Nanobody substitutions against the U-box domain of Arabidopsis thaliana putative U-box domain-containing protein 46

Target U-box domain: EVPKEFICTLSNTIMIEPVIIASGQTYEKRYITEWLKHERTCPKTKQVLSHRLWIPNHLISDLITQWCLVNKYD

Starting nanobody, numbered sequentially along the chain: QVQLVQSGGGLVQAGGSLRLSCAASVRLSLALLAGWYRQAPGKQRELVADIDSGGDANYADSGKGRFTISRDNAKNTVYLQMNRLKPEDTAVYYCHAFFRLREPEMAWGQGTQVTVSS

Predicted starting complex, target first:
């Protein structure tokens, strides 16, 4: 059973490139960057963002990688 | 609630071609991103291709050069043309789209089996 924290709410899939945005929320990079081309809000919190920049979420990325190895997910 | 209805798929010999279609219940022009994932038995659903609202396509390495994604807003449909199919392309293919409606809304198609025999 895949932890919900590893699933992007925009893609509904396990994240390959999790990124964190100004609201503190984490998304799959490809989906949130498309959203931010057209909107300045966090999809989940509805917060108007101070900026459209993102940074990698290395903690979640590492946790996903570790979980997939233990559970034999490709 | 957005519905994505897939058609196409089936059994084909290696080297053959298939065209997958995905029709949306809302205007496709509202999709920020639309595309296909595939899932082989025992594996995670993986990206095959997607196309953004501006028509820019992105392809996974596994299908690059063989697969072409396109969108036809007048027909409200996204297409995946798959050429030179290989047995390793065998999977259930799922259409996926991310719409900018009043709220962000994602939808998945029902899935279509593609089987490539050697």
């Amino acid at each position: 059973e895949v932890p919900k924290e590893f699933i992007c709410t925009l893609s509904n899939t396990i994240m390959i490139e999790p990124v964190i945005i100004a609201s503190g929320q984490t998304y799959e990079k490809r989906y949130i960057t498309e959203w931010l081309k057209h909107e300045r809000t966090c999809p989940k919190t509805k917060q108007v963002l101070s900026h459209r920049l993102w940074i990698p979420n290395h903690l979640i990325s590492d946790l996903i990688t570790q979980w997939c190895l233990v559970n034999k997910y490709d | 609630q957005v519905q994505l209805v897939q058609s196409g798929g089936g059994l084909v010999q290696a080297g053959g071609s298939l065209r997958l279609s995905c029709a949306a219940s809302v205007r496709l022009s509202l999709a920020l991103l639309a595309g296909w994932y595939r899932q082989a038995p025992g594996k995670q659903r993986e990206l095959v291709a997607d196309i953004d609202s501006g028509g820019d396509a992105n392809y996974a390495d596994s299908g690059k050069g063989r697969f072409t994604i396109s969108r036809d807003n007048a027909k409200n449909t996204v297409y995946l043309q798959m050429n030179r199919l290989k047995p390793e392309d065998t999977a259930v293919y799922y259409c996926h789209a991310f719409f900018r409606l009043r709220e962000p809304e994602m939808a998945w198609g029902q899935g279509t089996q593609v089987t490539v025999s050697s």

All structures and binding effects described here come from computation, and none has been measured.

The first mutant carries p.Asp52Thr and p.Asn58Thr in the binder's CDR2, and the modelled interface improves. Asp52 forms a salt bridge with target Lys37 but also lies against the like charge of target Glu34. Threonine gives up the bridge and keeps the packing on that glutamate, so relief of repulsion is a plausible benefit, although the two substitutions cannot be separated. Position 58 only grazes target Arg30 before and after. Elsewhere, binder Met106 gains packing on target Ser11 and Tyr31, binder Leu33 loses its packing on target Glu34, and binder Gln44 and His96 lose hydrogen bonds. This mutant becomes the current lead.

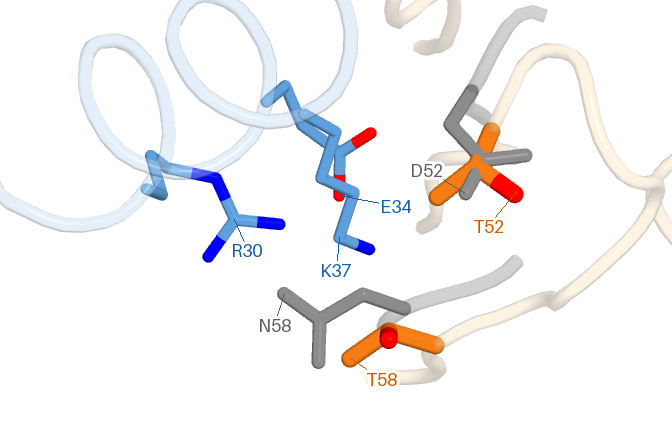
Binder p.Asp52Thr and p.Asn58Thr, with old side chains in gray, new ones in orange, and target Arg30, Glu34 and Lys37 in blue. Dashes in these pictures mark polar contacts in a single prediction; the discussion ignores those that don't recur across predictions.

With p.Ser53Thr in CDR2 and p.Arg100Thr in CDR3, the modelled interface deteriorates sharply. Binder Ser53 hardly reaches target His38, whereas Arg100 lies along target Trp35, His38 and Glu39 and pairs its charge with the glutamate. Threonine has neither that reach nor that charge, which makes position 100 the likelier cause. The mutant cannot be placed reliably on the target, so its own contacts are unknown, and it is dropped.

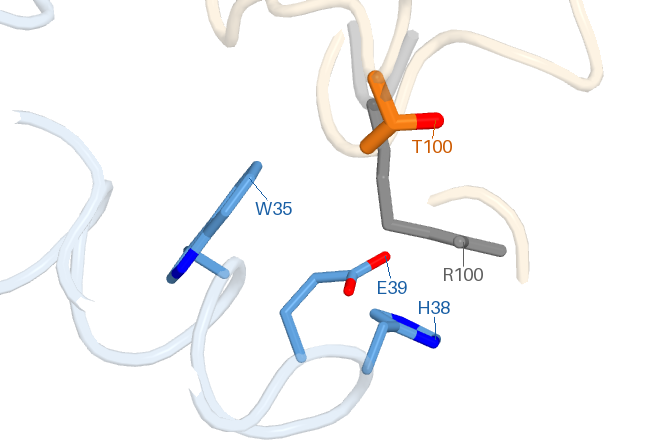
Binder p.Arg100Thr beside target Trp35, His38 and Glu39.

Next come p.Leu32Thr in CDR1 and p.His96Tyr in CDR3, and the modelled interface deteriorates. In the current lead, Leu32 rests against target Glu34, Trp35 and His38, and His96 against target Tyr31. Threonine offers the target helix less nonpolar surface, and tyrosine may be too large for the histidine's place. With no dependable pose, both remain conjectures. Neither substitution is kept.

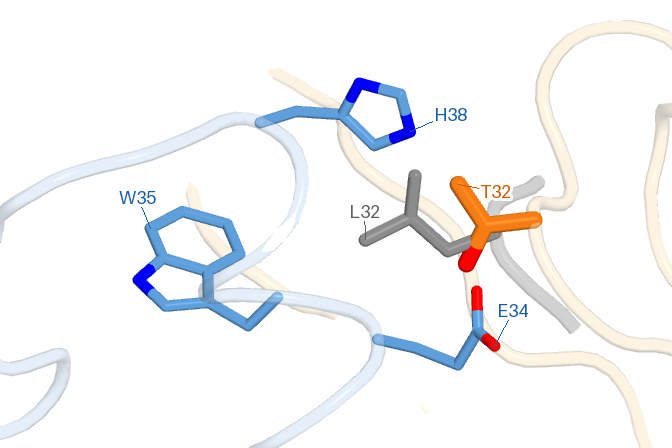
Binder p.Leu32Thr with target Glu34, Trp35 and His38.

Pairing p.Leu33Ala in CDR1 with p.Ser53Asn in CDR2 makes the modelled interface deteriorate. Binder Leu33 packs against target Arg30 and Tyr31, and alanine's methyl group probably cannot fill that space. Ser53 has little contact to lose, though an effect of asparagine is not excluded. The mutant's placement is uncertain, and the current lead stands.

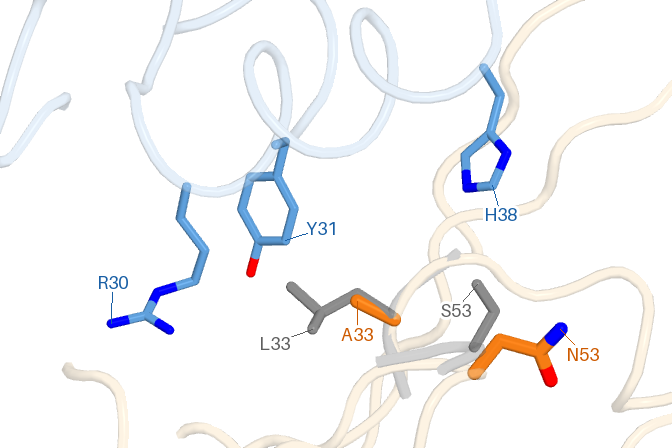
Binder p.Leu33Ala and p.Ser53Asn near target Arg30, Tyr31 and His38.

The CDR2 substitutions p.Asp50Gly and p.Thr52Phe bring a large deterioration of the modelled interface. Glycine removes the carboxylate that forms a salt bridge with target Arg30, while phenylalanine puts a bulky ring where a small threonine meets target Glu34. Either could explain why no convincing pose emerges, and both are discarded.

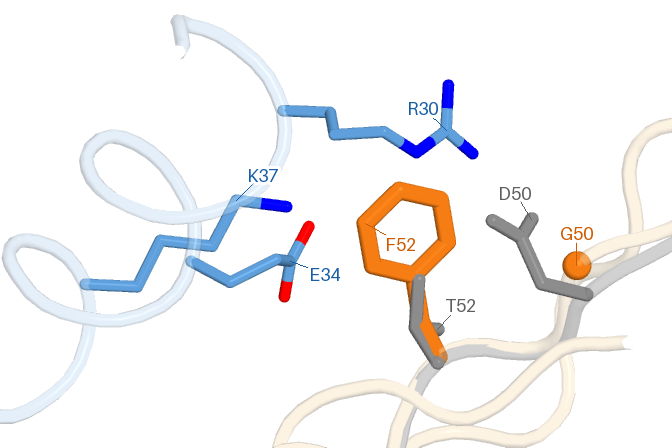
Binder p.Thr52Phe and p.Asp50Gly, laid onto the earlier design's pose, with target Arg30, Glu34 and Lys37.

When p.Leu32Lys in CDR1 joins p.Glu103Met in CDR3, the modelled interface deteriorates greatly. Lysine brings a charge to the spot where leucine covers target Trp35 and its neighbours, and methionine cannot keep the salt bridge from binder Glu103 to target Lys46. The prediction settles on no clear arrangement, so the share of each is unknown. The current lead is retained.

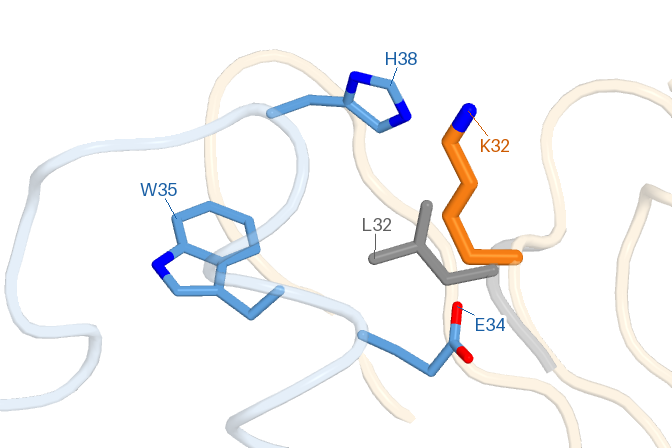
Binder p.Leu32Lys next to target Glu34, Trp35 and His38.

A mutant with p.Phe98Asn and p.Met106Tyr, both in CDR3, sees the modelled interface deteriorate. Binder Phe98 sits on a hydrophobic patch formed by target Leu10, Tyr31 and Trp35, which a small polar asparagine would be expected to cover poorly. Binder Met106 touches target Ser11 and Tyr31, but without a trustworthy pose the effect of tyrosine there cannot be read. The pair is set aside.

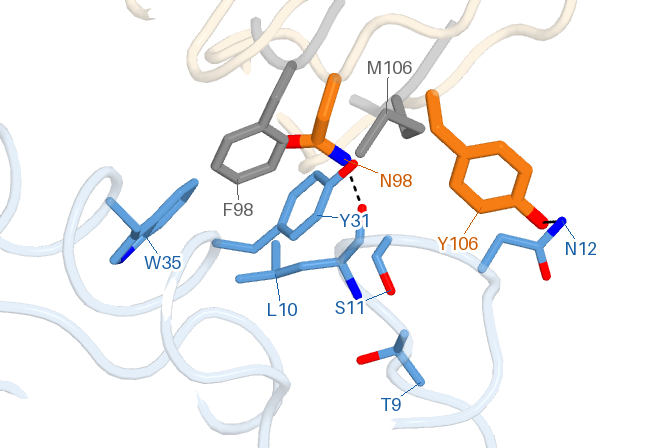
Binder p.Phe98Asn and p.Met106Tyr among target Leu10, Ser11, Asn12, Tyr31 and Trp35.

With p.Gly54Asn in CDR2 and p.Met106Tyr in CDR3, the modelled interface improves. Position 54 makes no consistent target contact in either form. Tyr106 keeps the packing on target Ser11, leaves target Tyr31, and both packs against and hydrogen-bonds to target Asn12. A ring with a hydroxyl group seems well suited to this polar loop. New packing also appears from binder Leu33 to target Glu34, binder Tyr37 to target Thr13, and binder Asp50 to target Arg30. The contacts point toward the tyrosine without isolating it, and the result suggests that p.Phe98Asn is the liability in the preceding mutant. Both substitutions enter the current lead.

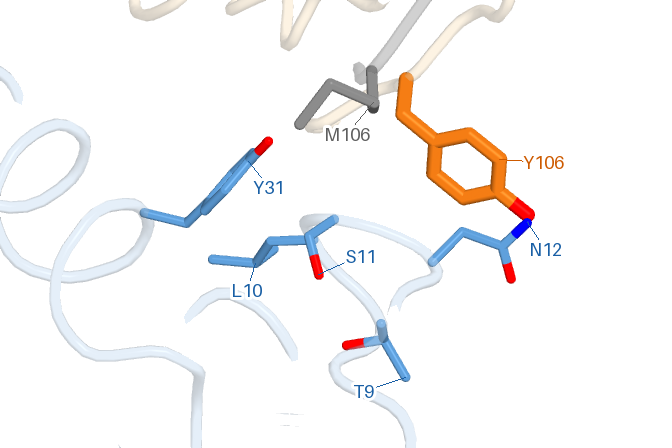
Binder p.Met106Tyr with target Thr9, Leu10, Ser11, Asn12 and Tyr31.

After p.Leu33Ser in CDR1 and p.Asp56Glu in CDR2, the modelled interface deteriorates markedly. The current lead's Leu33 spans target Arg30, Tyr31 and Glu34, while its Asp56 only brushes the arginine. No reliable pose is available, but replacing a well-packed leucine with a small polar residue looks costlier than lengthening a peripheral acid. Neither is carried forward.

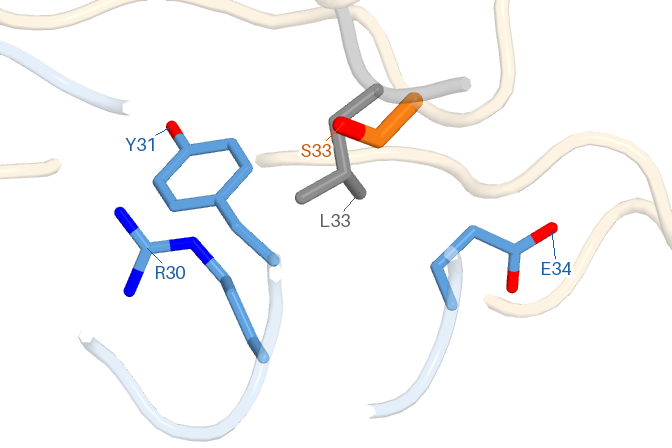
Binder p.Leu33Ser beside target Arg30, Tyr31 and Glu34.

Introducing p.Phe98Trp and p.Tyr106Trp into CDR3 causes the modelled interface to deteriorate severely. Both positions stay aromatic, but the larger indole may not fit where phenylalanine meets target Leu10, Tyr31 and Trp35, or may fail to reproduce tyrosine's hydrogen bond to target Asn12. The complex is too uncertain to decide between these readings, and the current lead stays.

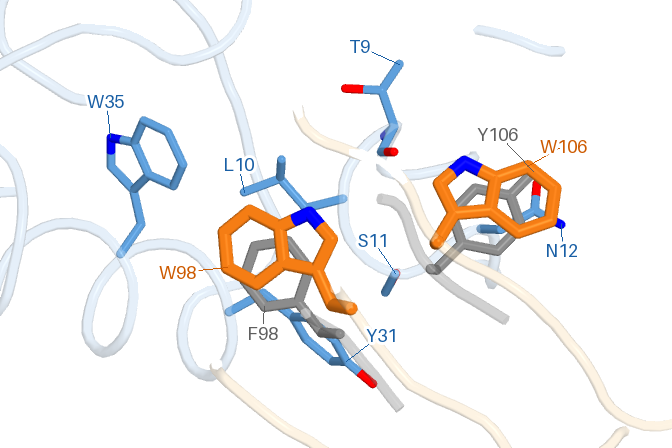
Binder p.Phe98Trp and p.Tyr106Trp with target Leu10, Ser11, Asn12, Tyr31 and Trp35.

For p.Leu32Arg in CDR1 with p.His96Phe in CDR3, the modelled interface deteriorates steeply. In the current lead, His96 packs against target Ser11 and Tyr31, hydrogen-bonding to the serine's backbone and to the tyrosine. Phenylalanine lacks the ring nitrogens needed for those bonds. Arginine, like threonine and lysine before it, makes position 32 more polar, which may suit target Trp35 poorly. The mutant has no well-defined pose and is dropped.

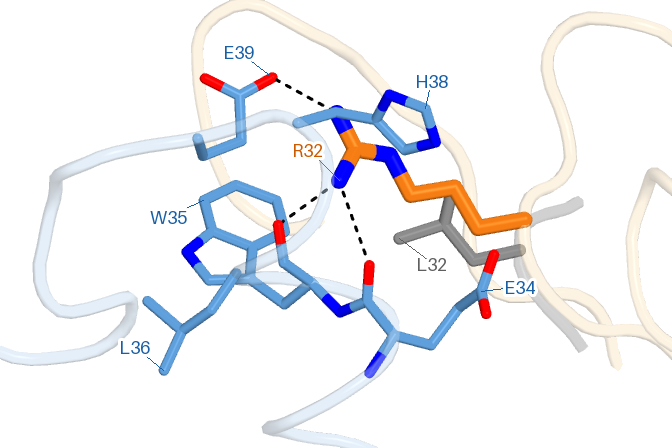
Binder p.Leu32Arg near target Glu34, Trp35, His38 and Glu39.

The next mutant combines p.Leu33Ala in CDR1 with p.Ser53Gln in CDR2, and the modelled interface deteriorates greatly. Its contacts cannot be assigned, but alanine again removes most of the side chain lying on target Arg30, Tyr31 and Glu34. The setback is larger than with the earlier alanine mutant, though both the parent design and the residue at position 53 differ. The current lead is unchanged.

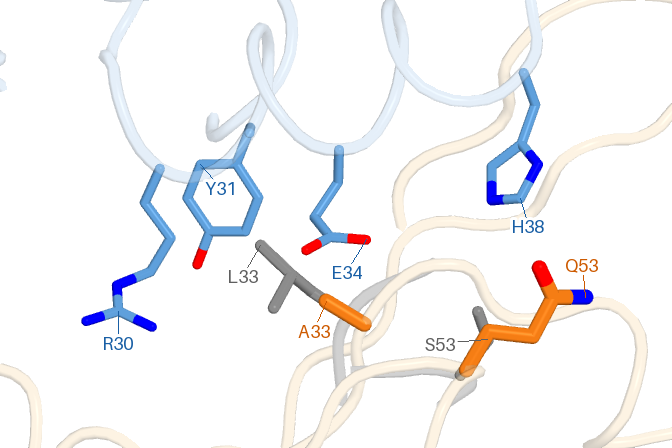
Binder p.Leu33Ala and p.Ser53Gln with target Arg30, Tyr31, Glu34 and His38.

With the adjacent CDR2 substitutions p.Thr52Met and p.Ser53Asp, the modelled interface deteriorates sharply. Methionine, like phenylalanine, may be too large for threonine's place against target Glu34. Aspartate replaces a serine that skims target His38 and returns negative charge to a loop facing that glutamate. No credible pose exists to test either idea, and the pair is discarded.

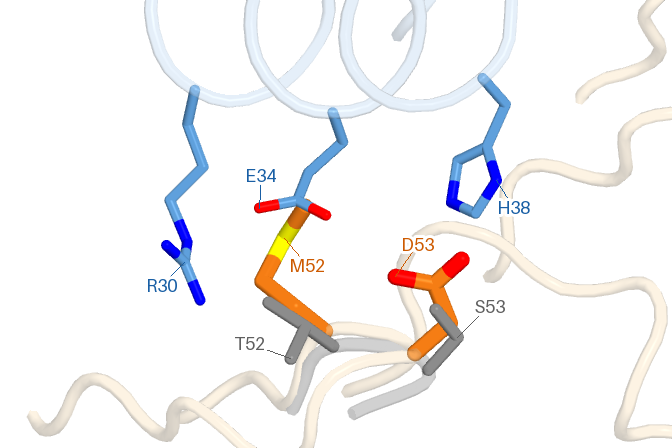
Binder p.Thr52Met and p.Ser53Asp, superposed on the earlier design's pose, with target Arg30, Glu34 and His38.

Together, p.Asp50Gln in CDR2 and p.Glu103Asp in CDR3 leave the modelled interface about level. Gln50 trades the salt bridge and packing with target Arg30 for hydrogen bonds to target Arg30 and Tyr31, while binder Thr58 loses the hydrogen bond it makes to that arginine in the current lead. The shorter Asp103 still forms a salt bridge with target Lys46. Both sites appear to tolerate a change that preserves a polar partnership, but with no gain the mutant is not adopted.

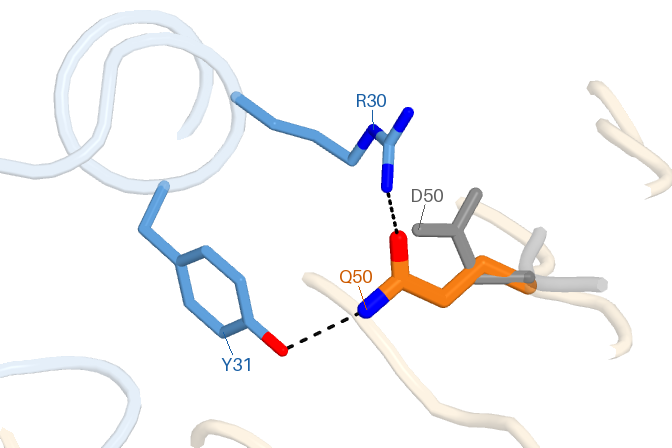
Binder p.Asp50Gln beside target Arg30 and Tyr31.

In the CDR3 mutant carrying p.Arg100His and p.Tyr106Pro, the modelled interface deteriorates. His100 still lies against target Trp35 and Glu39, but it no longer packs on target His38, and a hydrogen bond replaces the salt bridge. Pro106 touches target Leu10, Ser11 and Asn12 without tyrosine's hydrogen bond. Packing is also lost from binder Leu32 to target Glu34, binder Tyr37 to target Thr13, and binder Gln44 to target Tyr73. Poorer polar pairing at both substituted sites is a reasonable explanation. The current lead stands.

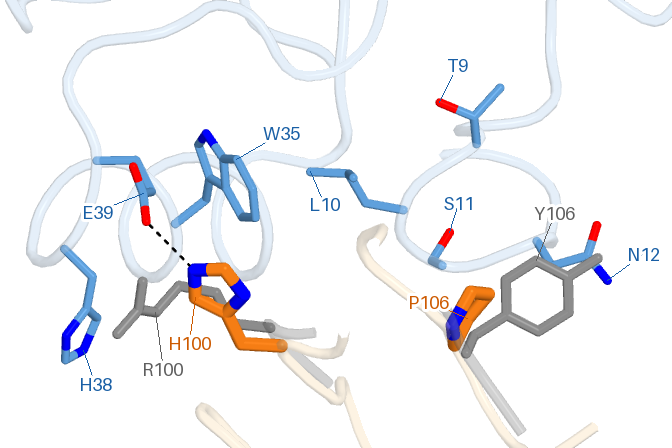
Binder p.Tyr106Pro and p.Arg100His with target Leu10, Ser11, Asn12, Trp35, His38 and Glu39.

When p.Leu33Ile in CDR1 is paired with p.Ala57Thr in CDR2, the modelled interface improves greatly. Ile33 contacts target Arg30, Tyr31 and Glu34, just as leucine does. Thr57 grazes target Arg30 where alanine has no lasting contact, and binder framework residue Trp108 gains a hydrogen bond to target Asn12. These modest differences do not explain so large a gain. Isoleucine's branching may fit the helix more closely, but its effect is not separated from that of Thr57. This mutant becomes the current lead.

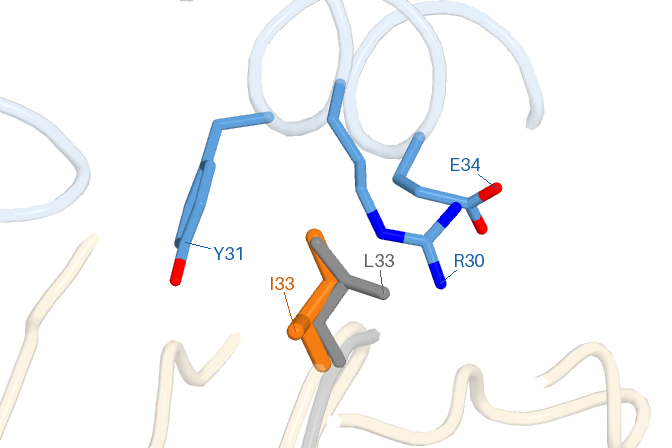
Binder p.Leu33Ile with target Arg30, Tyr31 and Glu34.

Adding p.Ile33Trp in CDR1 and p.Asp50Gln in CDR2 makes the modelled interface deteriorate severely. Glutamine removes the salt bridge to target Arg30, yet it is tolerated in an earlier mutant. Suspicion therefore falls on tryptophan, which may crowd the helix surface that isoleucine covers. The binder's position cannot be established, and neither substitution is kept.

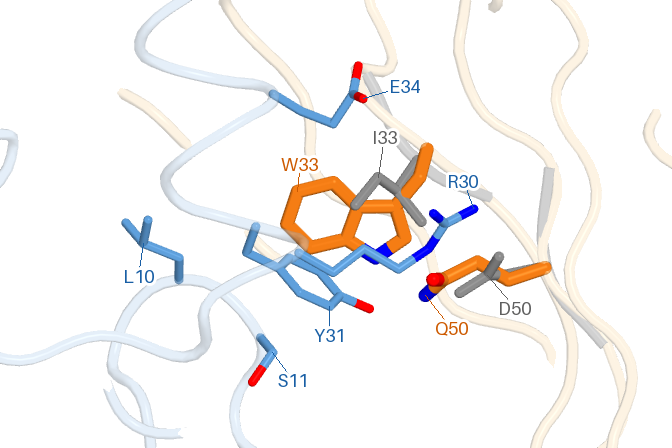
Binder p.Ile33Trp and p.Asp50Gln, overlaid on the earlier design's pose, with target Leu10, Ser11, Arg30, Tyr31 and Glu34.

After p.Thr52Ser and p.Thr57Ile in CDR2, the modelled interface is essentially unchanged. Ser52 only skims target Arg30 and Glu34, where threonine packs on the glutamate, and Ile57 has no persistent contact. Binder Asp56 now sits near the like charge of target Glu34, and binder Thr58 loses its hydrogen bond to target Arg30. That these changes cost so little suggests some latitude at this edge of the site. The current lead is retained.

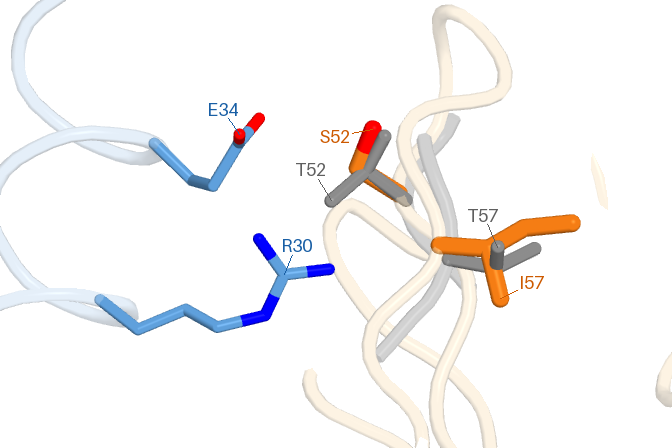
Binder p.Thr52Ser and p.Thr57Ile near target Arg30 and Glu34.

With p.Thr58Ser in CDR2 and p.Phe98Trp in CDR3, the modelled interface deteriorates markedly. Serine might disturb the hydrogen bond to target Arg30, but other mutants lose that bond with little net effect. Tryptophan at position 98 again accompanies a large setback and an unresolved pose, suggesting that the patch of target Leu10, Tyr31 and Trp35 does not accommodate the larger ring. The mutant is set aside.

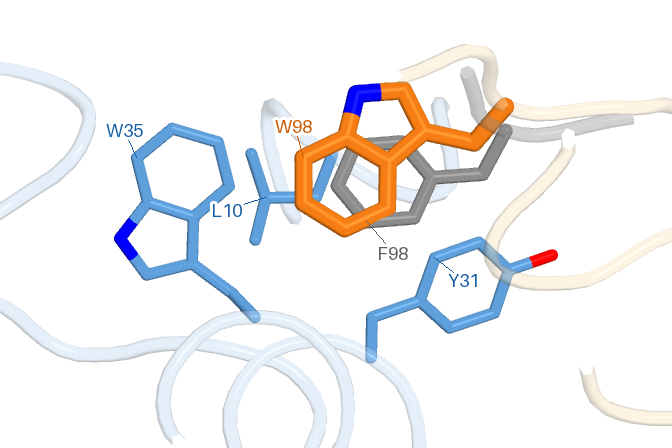
Binder p.Phe98Trp among target Leu10, Tyr31 and Trp35.

The best design overall carries p.Leu33Ile, p.Asp52Thr, p.Gly54Asn, p.Ala57Thr, p.Asn58Thr and p.Met106Tyr. Its modelled interface is greatly improved over the start and is predicted with moderate confidence.

Final nanobody: QVQLVQSGGGLVQAGGSLRLSCAASVRLSLALIAGWYRQAPGKQRELVADITSNGDTTYADSGKGRFTISRDNAKNTVYLQMNRLKPEDTAVYYCHAFFRLREPEYAWGQGTQVTVSS

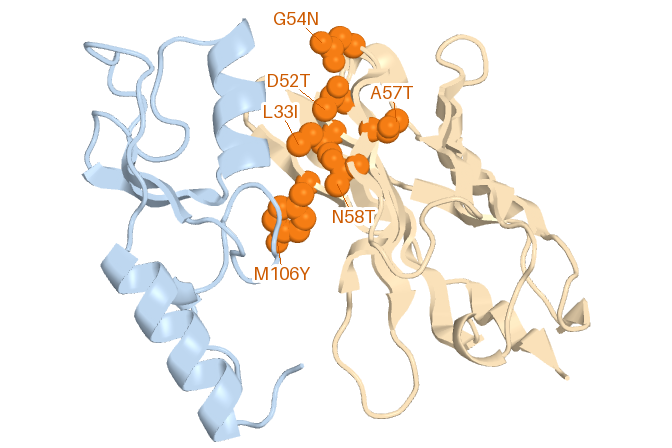
The whole final complex, with the target in pale blue, the binder in pale orange, and side chains that differ from the start as orange spheres.

Against this target, the predictions favor a closely sized hydrophobic centre: binder Leu32 on target Glu34, Trp35 and His38, binder Ile33 on target Arg30, Tyr31 and Glu34, and binder Phe98 on target Leu10, Tyr31 and Trp35. Along the target loop from Leu10 to Thr13, they favor rings with polar groups, namely binder His96, Tyr106 and Trp108. In the final design Tyr106 packs on this loop, while Trp108 supplies the hydrogen bond to target Asn12.

Around that centre, the predictions favor complementary partners for the target's charges: arginine at binder position 100 for target Glu39, an acid at 103 for target Lys46, and aspartate or possibly glutamine at 50 for target Arg30. Binder position 52, facing target Glu34, does best small and neutral. The predictions disfavor polar or charged residues at 32, very small ones at 33, bulky ones at 52, tryptophan at 33 or 98, asparagine at 98, and phenylalanine or tyrosine at 96. Because every mutant changes two positions, each of these preferences is an inference from paired substitutions.